# Notes on a nanobody against a bacterial pterin-4-alpha-carbinolamine dehydratase

The target is a putative pterin-4-alpha-carbinolamine dehydratase from Bacteria. The site poses a mixed chemical problem: greasy side chains lie next to charged ones, and a strand offers backbone groups that need hydrogen-bonding partners. A binder has to cover the first, respect the second and pair with the third. Nothing here was tested at the bench; the structures and every effect on binding are a model's predictions.

Target sequence: MLLHEIAKFRLHQFITLMWAEVDSKLTRTFQFSNFVEAWGFMTKVALLAEKMNHHPEWSNVYNKVEIHLTTHDSGNTVTNKDRELALAIDRLLM

Starting nanobody sequence: QVQLQESGGGLVQPGGSLRLSCAASGFTSPIYAYGWFRQAPGKEREFVAASMTASGLTNYADSVKGRFTISTDNAKNTVYLQMNSLNSGDTAVYYCAANDRTKGPLRGPSAYDYWGQGTQVTVSS

Residues are numbered sequentially along each chain. On the target, the site combines a strand (Arg28 to Gln31) running into Phe32 and Ser33, helix residues including Thr16, Leu17 and Glu37, and the C-terminal stretch around Leu87, Asp90, Arg91, Leu93 and Met94. The nanobody meets it with its three variable loops, CDR1, CDR2 and CDR3.

## CDR3, residues 101 to 105

The first variant carried T102E, in the middle of CDR3. The starting design had no pose the model could settle on, so the contacts of Thr102 were unknown. So, the T102E variant versus the starting design: they were predicted to bind about the same. Glu102 had no dependable pose either, so the contacts cannot say why. The starting design stayed the reference.

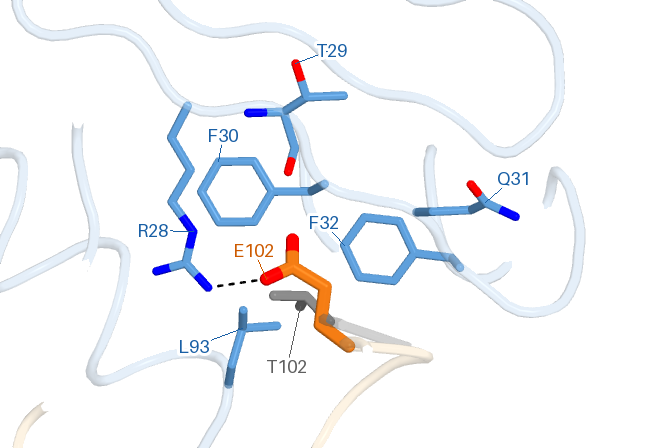
Close-up of T102E, with the old side chain in gray, the new one in orange and target residues, including Gln31, Phe32 and Leu93, in blue. Dashes in these pictures mark polar contacts in a single prediction; the discussion ignores those that don't recur across predictions.

Next came R101L, one position earlier. Arg101 likewise had no reliable contacts to describe. It seems that the R101L variant binds the target far more strongly than the starting design, by the model's estimate, and it became the best design so far. Leu101 now packed against the target's Gln31 and Phe32. A likely reason is that a nonpolar side chain suits Phe32 better than a charged one.

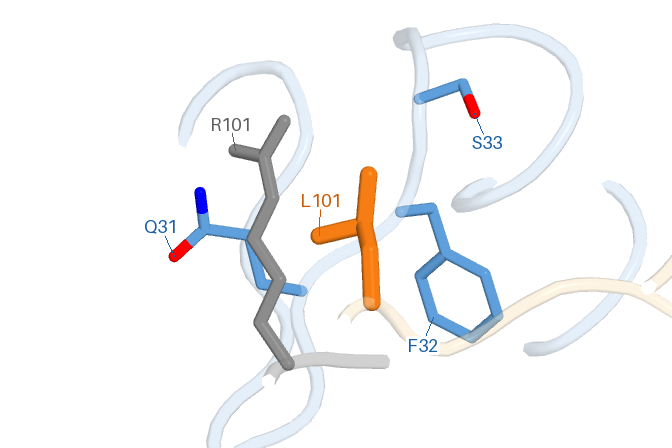
Close-up of R101L near the target's Gln31, Phe32 and Ser33.

K103H was then tried on that design. Lys103 had only a light touch on the target's Ser33 and Glu37. Predicted binding by the K103H variant trailed that of the best design so far, and the swap was dropped. His103 had in fact gained contacts: hydrogen bonds to Arg28 and to the backbone of Gln31, a backbone-to-backbone hydrogen bond with Gln31, and packing on Phe30, Phe32 and Leu93. Elsewhere, though, Leu106 and Arg107 lost backbone hydrogen bonds with Met94, and Pro30 left Leu17. Histidine, less reliably positive than lysine, may also have given up some attraction to Glu37.

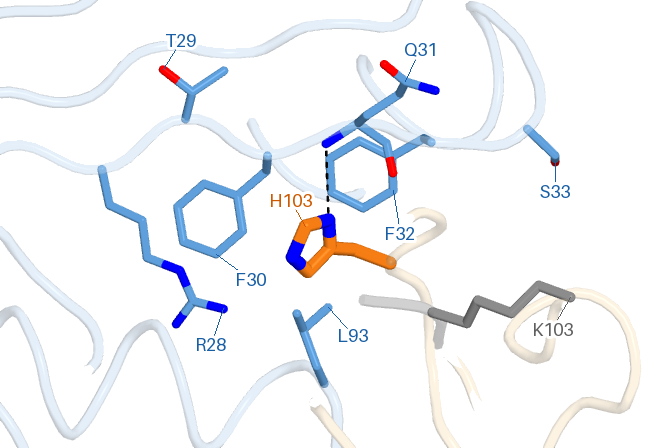
Close-up of K103H near target residues including Arg28, Gln31, Phe32 and Leu93.

P105I changed a residue that lightly touched the target's Leu92, Leu93 and Met94. Due to P105I, the interaction was predicted to be undermined, and Pro105 was kept. Ile105 held the same light contacts and added one with Lys44, while Leu57 in CDR2 began packing on Arg91. These contacts do not explain the loss.

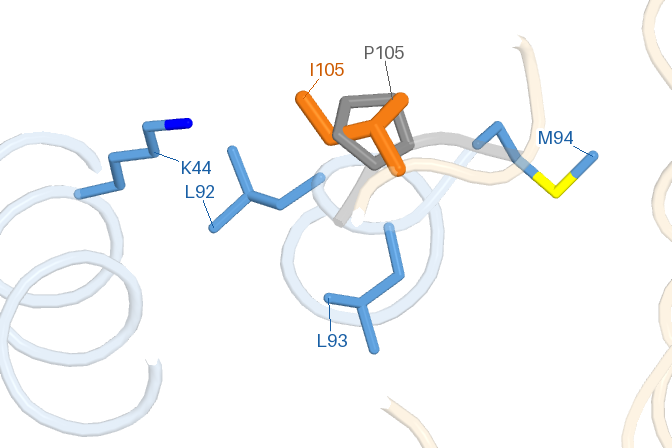
Close-up of P105I near the target's Lys44, Leu92, Leu93 and Met94.

## CDR1 Tyr32 and the CDR3 loop

Y32R + P105N changed two loops at once. Tyr32, in CDR1, packed on the target's Leu17; Pro105 still had its light contacts with Leu92, Leu93 and Met94. So, the Y32R + P105N variant versus the best design so far: the variant was predicted to bind far weaker, and neither swap was carried forward. The model could no longer place either new residue with confidence. Putting a charge where an aromatic ring had met Leu17 may have contributed, but the pair cannot be separated.

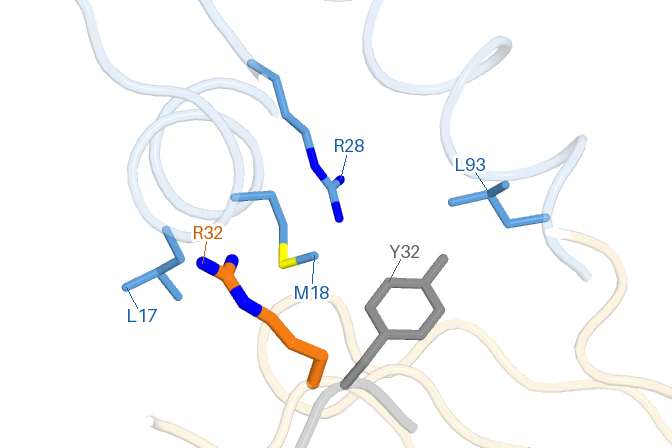
Close-up of Y32R near the target's Leu17, Met18, Arg28 and Leu93.

K103Q returned to the lysine that sat lightly against the target's Ser33 and Glu37. It seems that the K103Q variant binds the target less strongly than the best design so far, again as a prediction, so Lys103 stayed. Gln103 hydrogen-bonded to Arg28, paired backbone to backbone with Gln31, and packed on Phe30, Gln31 and Phe32. In CDR2, Asn59 gained a hydrogen bond to the backbone of Met94, and Leu57 moved from Leu87 to Arg91 and Met94. Meanwhile Thr102 lost its own backbone pairing with Gln31 and its packing on Phe32. As with histidine, the weaker positive charge opposite Glu37 is a plausible cause.

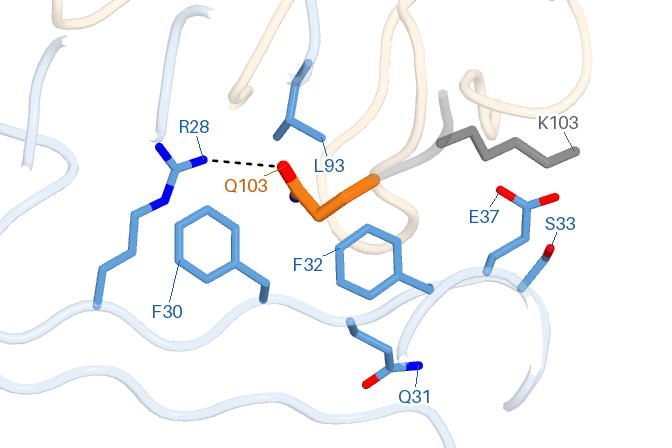
Close-up of K103Q near target residues including Arg28, Gln31, Phe32 and Glu37.

## CDR2 over the C-terminal stretch

L57P altered a CDR2 leucine that packed on the target's Leu87. Predicted binding by the L57P variant trailed far behind that of the best design so far, and Leu57 was retained. Pro57 had no trustworthy pose. Proline's smaller, more rigid side chain probably could not replace leucine's nonpolar cover.

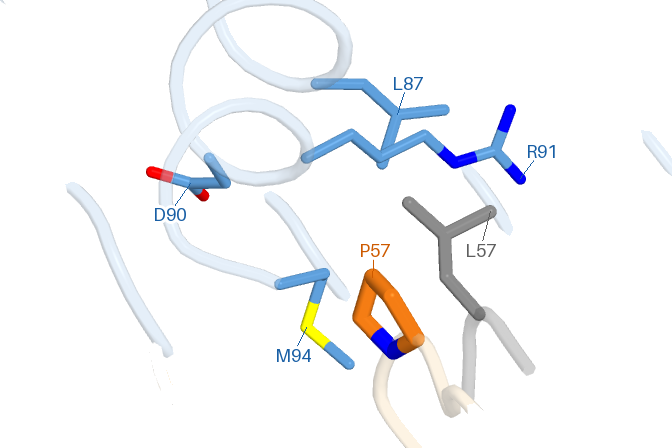
Close-up of L57P near the target's Leu87, Asp90, Arg91 and Met94.

M52Y + N59L altered two more CDR2 residues. Met52 packed on the target's Leu93 and Met94, and Asn59 packed on Met94. Due to M52Y + N59L, the interaction was predicted to be severely undermined, and both original residues stayed. Neither replacement had a dependable pose. Tyrosine's bulk in place of flexible methionine may have been hard to fit, though the loss cannot be assigned to either swap.

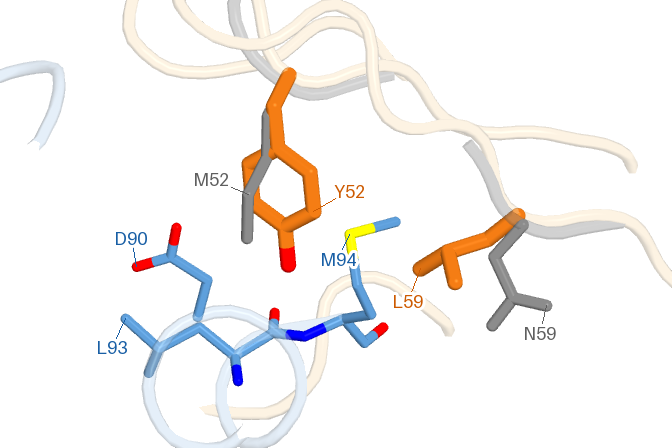
Close-up of M52Y and N59L near the target's Asp90, Leu93 and Met94, with the variant laid onto the earlier design's pose.

## Tyr32 again, then positions 50 and 102

Y32W tested another aromatic ring at the CDR1 position that packed on the target's Leu17. So, the Y32W variant versus the best design so far: the variant was predicted to bind far weaker, and Tyr32 remained. Trp32 could not be placed with confidence. Its larger ring system may not fit the space that tyrosine used.

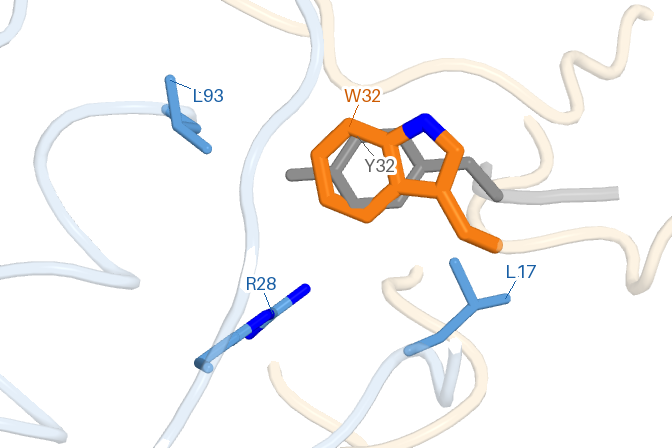
Close-up of Y32W near the target's Leu17, Arg28 and Leu93.

A50L + T102L came next. Ala50, in CDR2, only grazed the target's Met94. Thr102 paired backbone to backbone with Gln31 and packed on Phe32 and Leu93. It seems that the A50L + T102L variant binds the target more strongly than the best design so far, on the model's ranking, and both swaps were carried forward. Leu50 now packed on Met94. Leu102 added packing on Phe30 and a backbone hydrogen bond with Ser33 while keeping its earlier contacts. Tyr32 also gained a hydrogen bond to the backbone of Gln31, and Leu106 shifted its packing from Met94 to Leu93. Larger nonpolar side chains probably covered more of this greasy surface, but the shares of the two swaps are unknown.

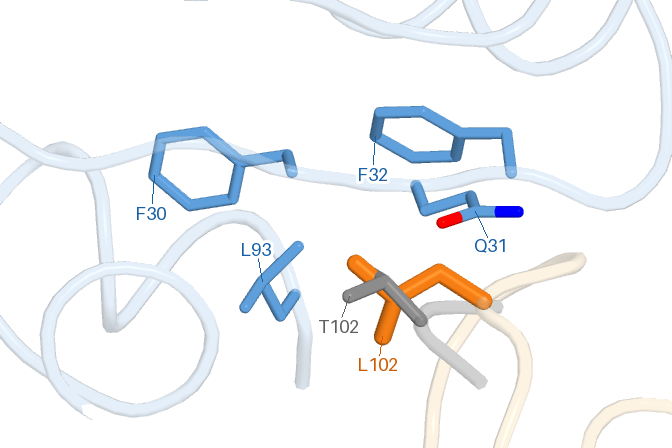
Close-up of T102L near the target's Phe30, Gln31, Phe32 and Leu93.

## CDR2, positions 57 and 54

L57F kept a nonpolar side chain where Leu57 now packed on the target's Leu87 and Met94. Predicted binding by the L57F variant trailed that of the best design so far, so leucine stayed. Phe57 kept Met94 but exchanged Leu87 for Arg91. The bulkier ring perhaps fits less well beside Leu87.

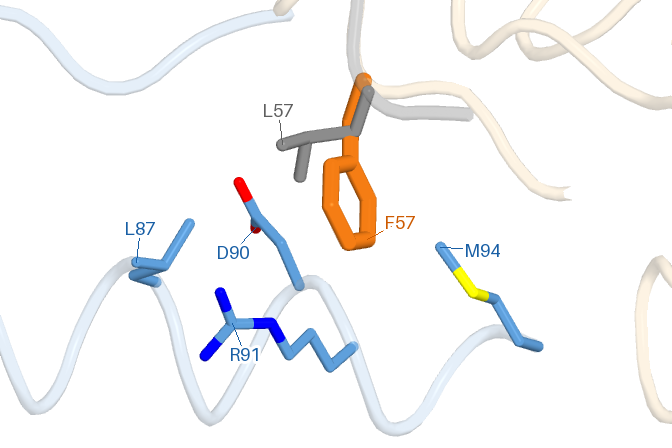
Close-up of L57F near the target's Leu87, Asp90, Arg91 and Met94.

A54G removed a small side chain that packed on the target's Leu17 and Met18. Due to A54G, the interaction was predicted to be reinforced, and Gly54 became part of the best design so far. Gly54 touched the same two residues only lightly, so added contact is not the explanation. Relief of crowding is a possible one.

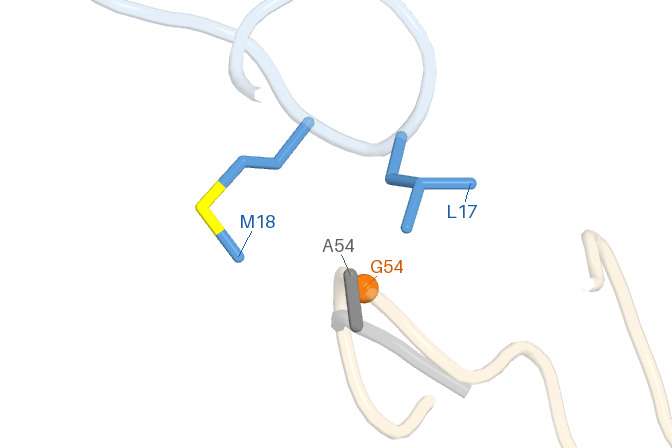
Close-up of A54G near the target's Leu17 and Met18.

## CDR1 and its CDR2 neighbors

I31R replaced a CDR1 side chain that lightly touched the target's Leu17. So, the I31R variant versus the best design so far: the variant was predicted to bind weaker, and Ile31 was kept. Arg31 held no lasting contact with the target. Tyr32 lost its packing on Leu17, while Met52 gained packing on Asp90. A charged side chain is probably a poor match for Leu17.

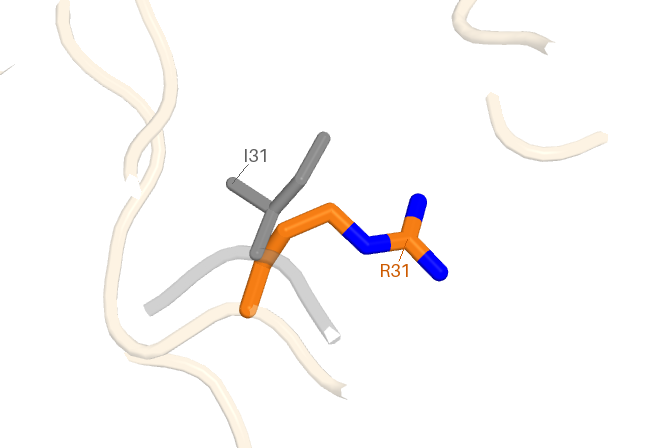
Close-up of I31R, with no target residue close enough to be drawn.

G54L put a large side chain where Gly54 lightly met the target's Leu17 and Met18. It seems that the G54L variant binds the target less strongly than the best design so far, in the model's view, and Gly54 stayed. Leu54 packed on both residues, but Tyr32 lost its packing on Thr16 and Leu17. The added bulk may have displaced the tyrosine.

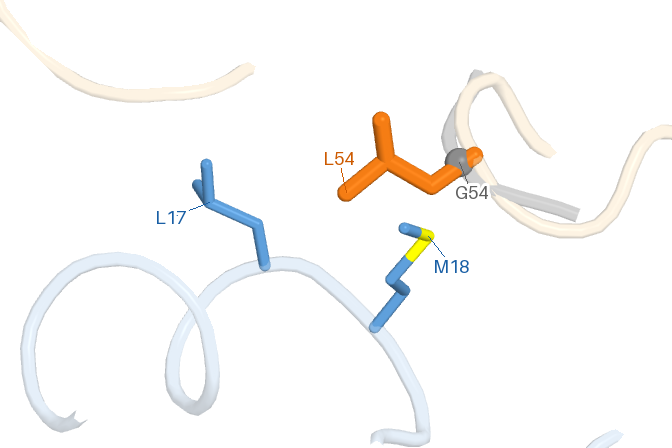
Close-up of G54L near the target's Leu17 and Met18.

Y32F + T53S paired a CDR1 swap with one in CDR2. Tyr32 packed on the target's Thr16 and Leu17 and hydrogen-bonded to the backbone of Gln31; Thr53 brushed Leu17. Predicted binding by the Y32F + T53S variant trailed that of the best design so far, and neither swap was kept. Phe32 packed on Arg28 and Leu93 instead, Ser53 had no lasting contact, and Arg107 gained packing on Met94. Phenylalanine lacks the hydroxyl needed for tyrosine's hydrogen bond, which may account for part of the loss.

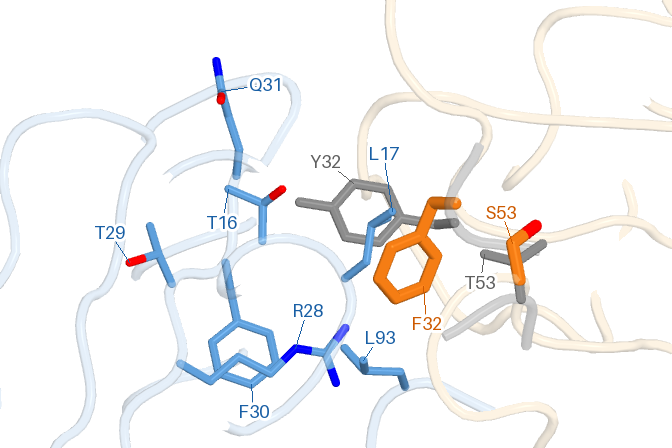
Close-up of Y32F and T53S near target residues including Thr16, Leu17, Gln31 and Leu93.

## Paired swaps across the loops

I31W + L106F joined CDR1 to CDR3. Ile31 lightly touched the target's Leu17; Leu106 packed on Leu93 and paired backbone to backbone with Leu93 and Met94. Due to I31W + L106F, the interaction was predicted to be badly undermined, and both swaps were dropped. Trp31 found no stable contact. Phe106 packed on Leu93 and Met94 but lost the backbone hydrogen bond with Met94, and Pro30 and Tyr32 lost their packing around Thr16 and Leu17. Excess bulk is a reasonable suspicion, at one position or both.

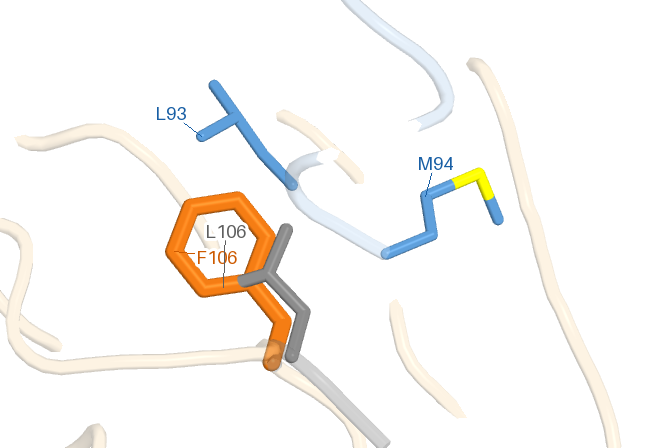
Close-up of L106F near the target's Leu93 and Met94.

S55E + L106A changed CDR2 and CDR3. Ser55 lightly touched the target's Leu17, Met18 and Asp90, and Leu106 made the packing and backbone contacts just described. So, the S55E + L106A variant versus the best design so far: the variant was predicted to bind far weaker, and neither swap was carried forward. Neither new residue had a reliable pose. Glu55 would bring a negative charge near Asp90, and Ala106 offers less nonpolar surface to Leu93; either could matter.

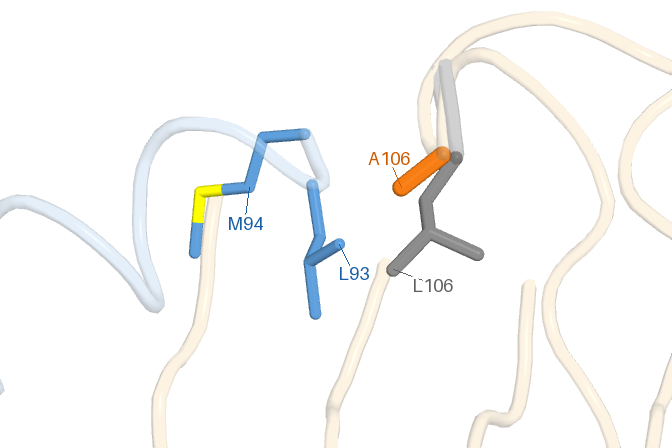
Close-up of L106A near the target's Leu93 and Met94, with the variant laid onto the earlier design's pose.

I31V + G104P made a small trim in CDR1 and a larger change in CDR3. Ile31 lightly touched the target's Leu17, and Gly104 lightly touched Glu37 and Leu93. It seems that the I31V + G104P variant binds the target more strongly than the best design so far, as computed, and both swaps were kept. Val31 still only skimmed Leu17, while Pro104 packed on Phe32 and Leu93. Proline's added nonpolar surface is a likely contributor, though the pair was never split.

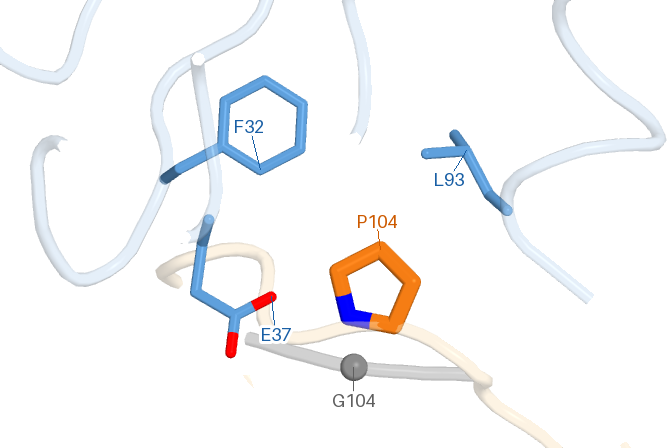
Close-up of G104P near the target's Phe32, Glu37 and Leu93.

That variant was the best design overall, predicted to bind far better than the starting nanobody. It carries I31V, A50L, A54G, R101L, T102L and G104P, and the model is confident of its interface.

Final nanobody sequence: QVQLQESGGGLVQPGGSLRLSCAASGFTSPVYAYGWFRQAPGKEREFVALSMTGSGLTNYADSVKGRFTISTDNAKNTVYLQMNSLNSGDTAVYYCAANDLLKPPLRGPSAYDYWGQGTQVTVSS

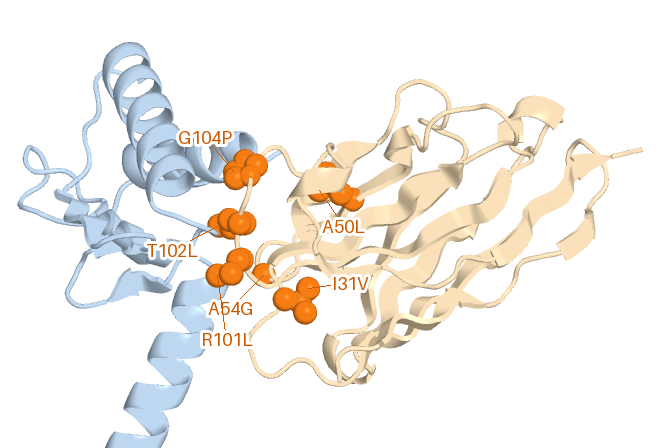
The whole final complex, with the target in pale blue, the binder in pale orange and the side chains that differ from the start as orange spheres.

## What this target wants from a binder

The predictions favor a nonpolar CDR3 laid along the target's strand. Leu101 and Leu102 cover Phe32, with Leu102 also pairing with Gln31 and Ser33 through its backbone. Pro104 packs on Phe32 and Leu93. Only the gain at 101 was isolated; those at 102 and 104 came with partner swaps. At 103, lysine near Glu37 outranked both histidine and glutamine, even though those made more contacts. Leu106 is best left alone: phenylalanine and alanine there both accompanied large losses, each alongside another swap.

In CDR1, the predictions favor tyrosine at 32, where its ring meets Thr16 and Leu17 and its side chain hydrogen-bonds to the backbone of Gln31. Tryptophan alone was much worse, and arginine and phenylalanine also fell behind in paired variants. Position 31 seems to want a modest nonpolar residue, and arginine is to be avoided.

In CDR2, leucine at 57 suits Leu87 and Met94 better than proline or phenylalanine. Met52 and Asn59 are worth keeping together, since changing both was costly. Position 54 favors glycine over alanine or leucine, so bulk beside Leu17 and Met18 is a risk. The broader lesson is that extra contacts did not guarantee better predicted binding: a swap also has to leave its neighbors' contacts in place.